The binder covers a patch of β-strand and adjoining loops, where arginines lie among nonpolar side chains, on a SUMF1/EgtB/PvdO family nonheme iron enzyme from Myxococcota. All structures here are computed, and whether binding rises or falls is a prediction that no experiment has checked.

Target sequence, possibly one domain of the enzyme: MDQGEFPGLRQIPRTQINLAEARAACRDRGARLCTMEEWRTACRGPHNWRHPYGQRGELDRCNGASSSGAVQDLSRSGARDRCVTPGEHYDLEGNVAEWVEDGLALGGDSATRSPSCDARLRPSADTRAPTVGLRCCLDLAP

Starting design: MEWRLVEATPFYFELEGELMLGIHLLFVSDEGEEEYALDTFKAKDVTDIRDGINKTKDRFLSQ

The 63-residue binder meets the target mainly through three strands and a helix. Each trial is built on, and compared with, the best design so far, called the template. Substitutions always refer to the binder.

Trial 1, Glu35Trp in the third strand, leaves predicted binding about the same. Glu35 forms salt bridges with target Arg120 and Arg122, whereas tryptophan lies against both and reaches target Leu104. Binder Glu33 picks up a salt bridge to Arg120, so this and the added nonpolar contact may offset the lost charge pairs. The template is unchanged.

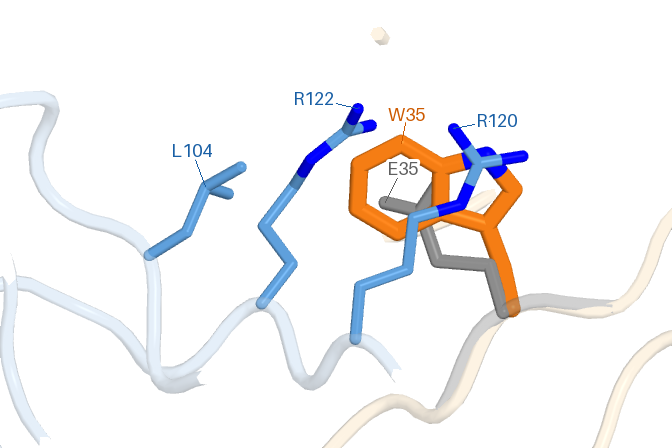
Glu35Trp beside target Leu104, Arg120 and Arg122, with the old side chain gray, the new one orange and target residues blue. The close-ups each come from a single predicted structure, whose polar contacts are dashed; a bond that most other predictions lack is treated as absent in the text.

Trial 2 combines Leu15Arg and Glu35Phe and is predicted to boost binding. In the first strand, Arg15 keeps leucine's contacts with target Gln16 and Arg128 and adds a hydrogen bond to the Gln16 backbone, despite the like charge of Arg128. Phe35 trades glutamate's salt bridges for a ring resting against target Leu104, Arg120 and Arg122. Binder Glu33 pairs with Arg120, and binder Asp39 hydrogen-bonds to target Thr127. Neither substitution can be credited alone, and both enter the template.

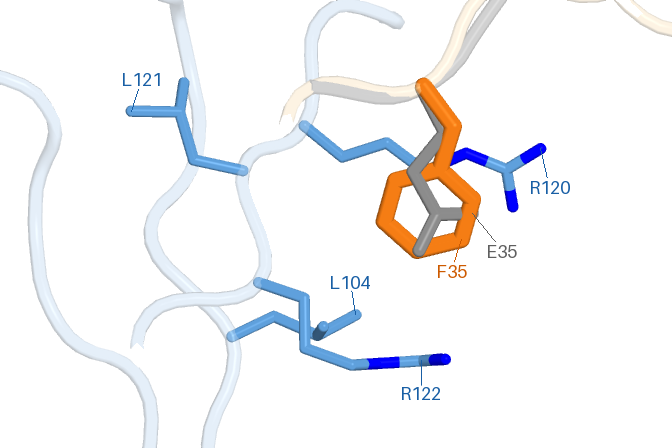
Glu35Phe with target Leu104, Arg120, Leu121 and Arg122.

In trial 3, Glu34Phe in the third strand brings a large predicted loss. Glu34 only grazes target Ser114 and Arg120, and phenylalanine grazes just Arg120. Such faint contacts do not explain the size of the effect.

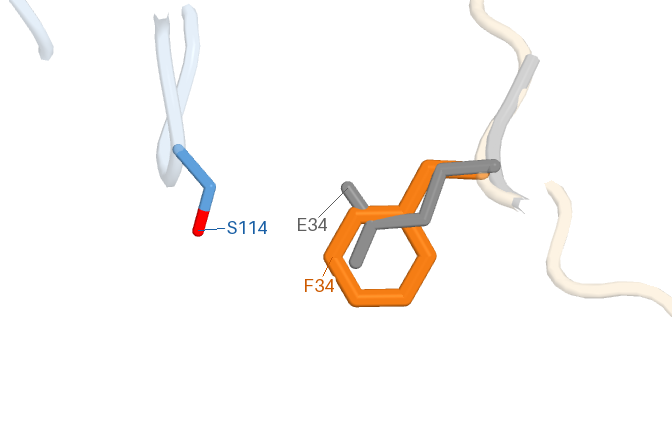
Glu34Phe near target Ser114.

Trial 4, Arg15Asn with Phe35Val, is predicted to diminish binding sharply. Asparagine gives up the hydrogen bond to target Gln16 and the contact with Arg128. Valine still meets target Arg120 and Arg122 but no longer Leu104. Both replacements are shorter, so lost reach is a plausible cause at either site.

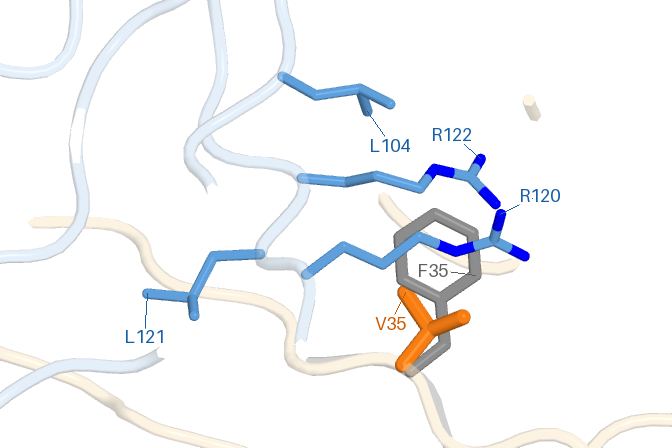
Phe35Val with target Leu104, Arg120, Leu121 and Arg122.

Arg15Ile and Thr40Asp, in trial 5, produce a large predicted loss. Isoleucine retains target Arg128 but leaves Gln16. In the third strand, Asp40 exchanges threonine's contact with target Ala129 for one with Thr127 and a hydrogen bond to the Arg128 backbone. Binder His24, Phe35 and Leu38 lose contact with target Ala111, Leu104 and Leu121, respectively, suggesting a shift that costs nonpolar packing.

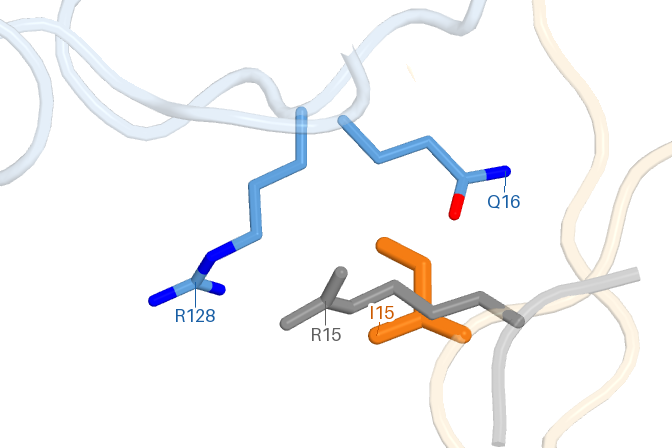
Arg15Ile with target Gln16 and Arg128.

Trial 6 pairs Tyr36Leu with Leu38Met, and predicted binding falls steeply. In the template, Tyr36 lies against target Thr112, Arg120 and Leu121, and its backbone hydrogen-bonds to those of Arg120 and Arg122, as paired strands do. Leu38 touches target Leu121 and Ala129. The variant cannot be placed reliably on the target, which hints that shape matters here as well as hydrophobicity.

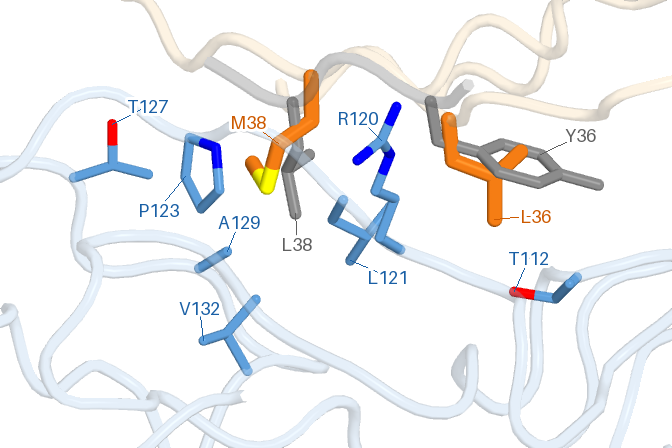
Tyr36Leu and Leu38Met among target Thr112, Arg120, Leu121, Pro123, Thr127, Ala129 and Val132.

For trial 7, Phe11Val with Gln63Tyr, the result is a large predicted loss. Phe11 in the first strand covers target Val71 and Pro130, while the terminal Gln63 only brushes target Arg122. The variant's position is uncertain. Removing the ring from a nonpolar patch is the likelier cause, though it is not tested alone.

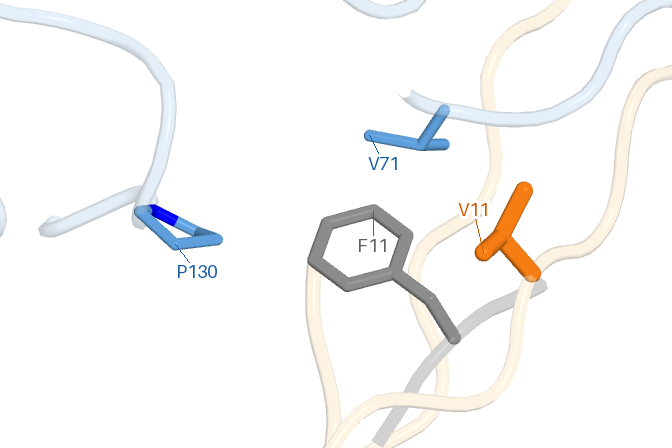
Phe11Val with target Val71 and Pro130.

Trial 8 introduces Phe13Gly and Arg59Pro, which are predicted to diminish binding greatly. Phe13 in the first strand rests against target Gln16 and Pro130, and Arg59 in the helix touches target Ser124 and hydrogen-bonds to the Arg122 backbone. No dependable complex emerges. Besides removing these side chains, glycine could loosen the strand and proline could distort the helix.

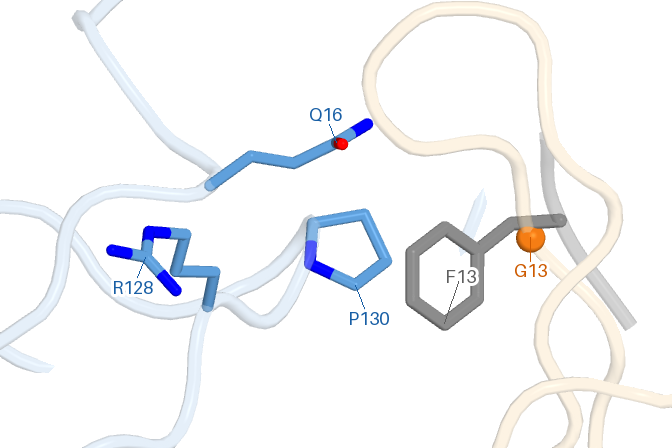
Phe13Gly with target Gln16, Arg128 and Pro130, the variant laid onto the earlier design's pose.

With Phe11Leu and Phe13Asn, trial 9 gives a large predicted loss. Both rings that flank target Pro130 are gone, and the binding arrangement is unresolved. Aromatic rings stack well against proline, which a smaller aliphatic side chain and a polar amide probably cannot match together.

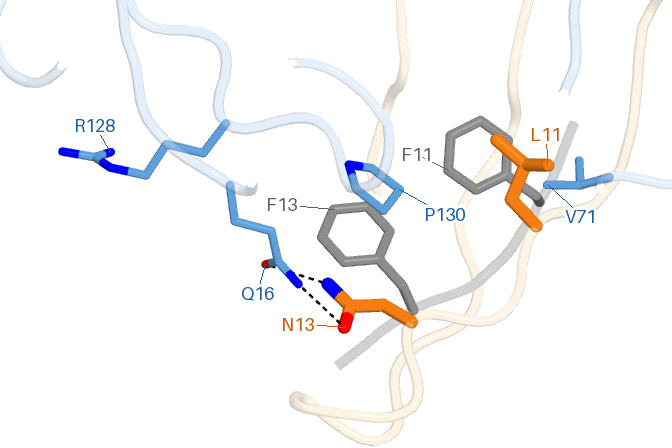
Phe11Leu and Phe13Asn with target Gln16, Val71, Arg128 and Pro130.

Trial 10, Arg15Asp with Glu34Tyr, is predicted to diminish binding severely. It removes the arginine that hydrogen-bonds to target Gln16 and places a ring where glutamate skims target Ser114 and Arg120. The model is too uncertain to assign new contacts, but the result echoes that of Glu34Phe.

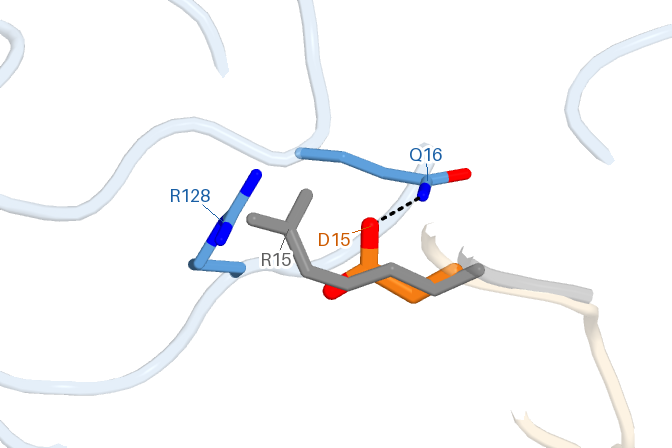
Arg15Asp with target Gln16 and Arg128.

A predicted loss follows Glu7Gln in trial 11. Glu7, in the first strand, forms a salt bridge with target Arg113, which glutamine scarcely contacts. Since the two side chains are similar in size, the charge itself appears to matter.

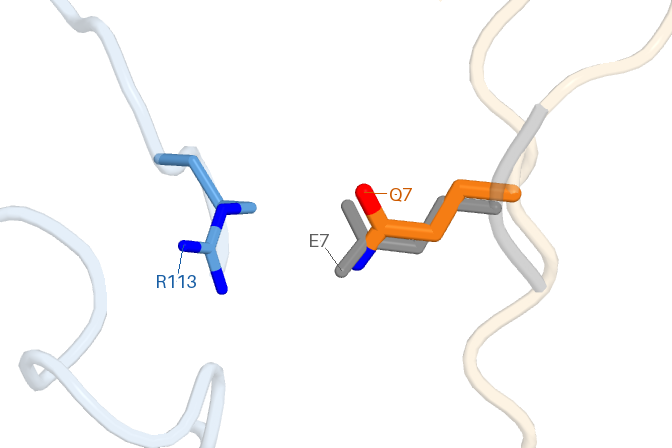
Glu7Gln with target Arg113.

In trial 12, Arg15Asp with Gln63Asn is predicted to diminish binding. Asp15 hydrogen-bonds to target Gln16 and replaces the like-charge encounter with Arg128 by a salt bridge, as binder Glu16 also pairs with Arg128. However, arginine's packing is lost, along with the bond from binder Asp39 to target Thr127. Position 63 remains marginal to the interface. Matching charges is evidently not enough, and the milder loss than in trial 10 suggests that Glu34Tyr contributes there.

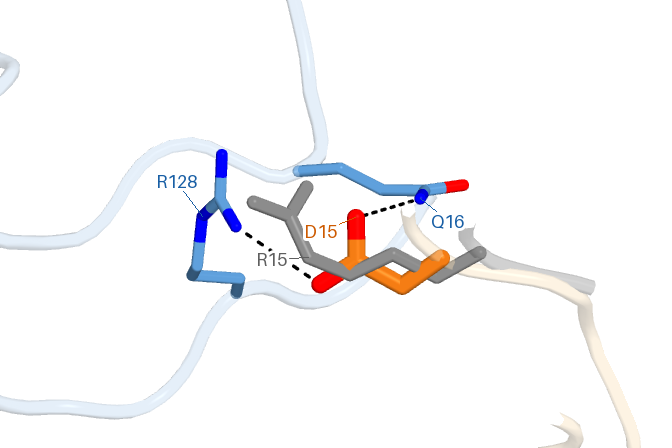
Arg15Asp beside target Gln16 and Arg128.

Trial 13, Gly22Ala in the second strand, yields a predicted gain. Neither residue touches the target consistently in this comparison, so contacts offer no explanation. Alanine may steady the strand by restricting its backbone. Ala22 joins the template.

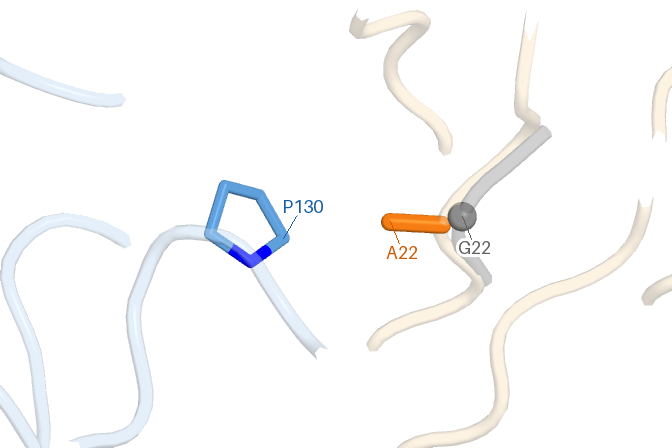
Gly22Ala near target Pro130.

Phe35Gln and Tyr36Ser, in trial 14, cause a large predicted loss. Glutamine gains a hydrogen bond to target Arg122 but loses Leu104. Serine keeps the backbone pairing and the contact with target Leu121, yet no longer lies against Thr112 or Arg120. Backbone bonds from binder Glu14 to target Gln16 and binder Glu34 to target Arg120 also disappear. Strand pairing seems insufficient without the rings' coverage.

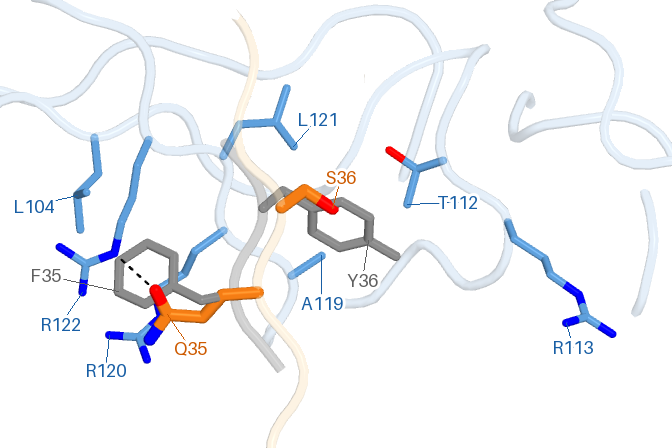
Phe35Gln and Tyr36Ser with target Leu104, Thr112, Arg113, Ala119, Arg120, Leu121 and Arg122.

Trial 15 places Gly52Pro and Thr56Val in the helix and is predicted to boost binding. Neither position makes a lasting target contact before or after. Binder Asp39 and Arg59, however, gain hydrogen bonds to target Ser124, perhaps because the helix settles differently against the binder's strands. Both substitutions are carried forward, their separate effects unknown.

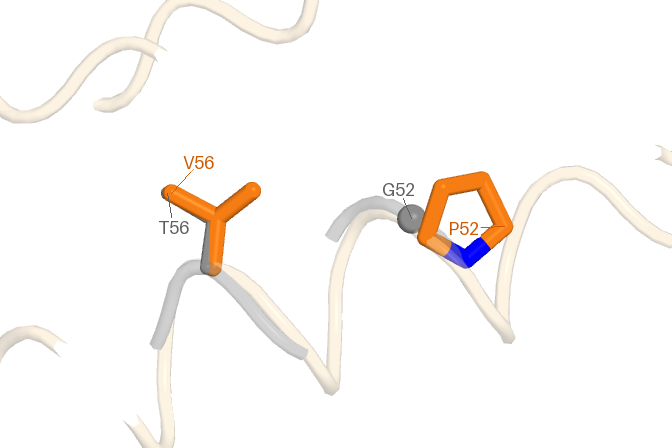
Gly52Pro and Thr56Val, with no target residue close enough to be drawn.

In trial 16, Ala37Val in the third strand is a predicted loss. Alanine lightly touches target Arg122, and valine adds only a glancing contact with Leu121. Binder Arg15 gains a bond to the target Arg128 backbone, but binder Asp39 and Arg59 lose theirs to the backbones of target Ser124 and Arg122. The branched side chain may nudge these neighbors out of position.

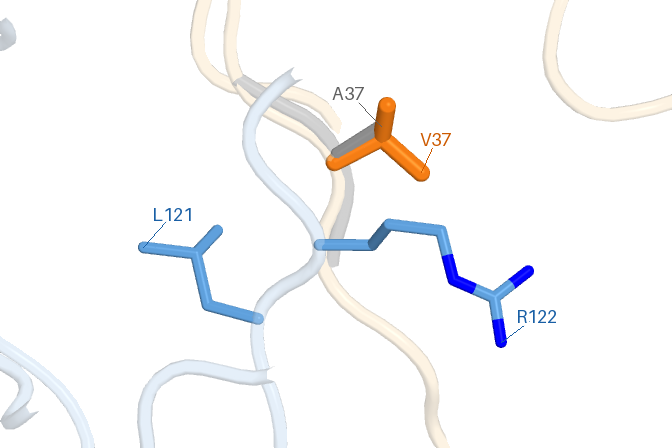
Ala37Val with target Leu121 and Arg122.

Trial 17, His24Ser with Glu34Asp, is predicted to diminish binding strongly. His24 in the second strand hydrogen-bonds to target Asp109 and touches Ala111, while serine holds neither. Asp34 keeps the negative charge but loses the backbone bond to target Arg120, and binder Arg59 loses its bond to target Ser124. Either shortened side chain could be responsible.

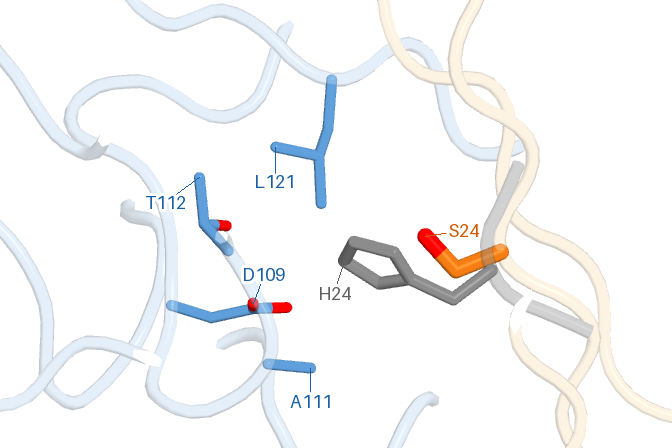
His24Ser with target Asp109, Ala111, Thr112 and Leu121.

The best design overall is that of trial 15, which carries Leu15Arg, Gly22Ala, Glu35Phe, Gly52Pro and Thr56Val. It shows a large predicted gain over the start and a confidently modelled interface, in which Ala22 now touches target Pro130.

Final design: MEWRLVEATPFYFEREGELMLAIHLLFVSDEGEEFYALDTFKAKDVTDIRDPINKVKDRFLSQ

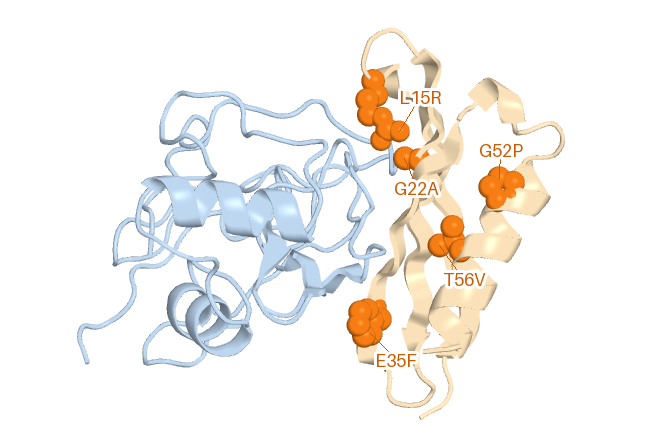
The whole final complex, with the target pale blue, the binder pale orange and the side chains that differ from the start as orange spheres.

For this target, the predictions favor a binder strand that pairs with the backbone of target Arg120 and Arg122 and carries large nonpolar side chains: Phe35 reaching target Leu104, Tyr36 over Thr112 and Leu121, and Leu38 against Leu121 and Ala129. They also favor rings at binder positions 11 and 13 around target Pro130. Polar support comes from binder Glu7 and Glu33 opposite target Arg113 and Arg120, a long Arg15 beside target Gln16, His24 at target Asp109, and Asp39 and Arg59 at target Ser124. Glutamate at 34, alanine at 22 and 37, and the Pro52 and Val56 pair are preferred despite little side-chain contact with the target.

The predictions argue against neutralizing Glu7, enlarging Ala37, placing a ring at 34, or adding acidic residues merely because a target arginine is near. They also disfavor shrinking the interface aromatics, Arg15 or His24, although that evidence comes from paired substitutions.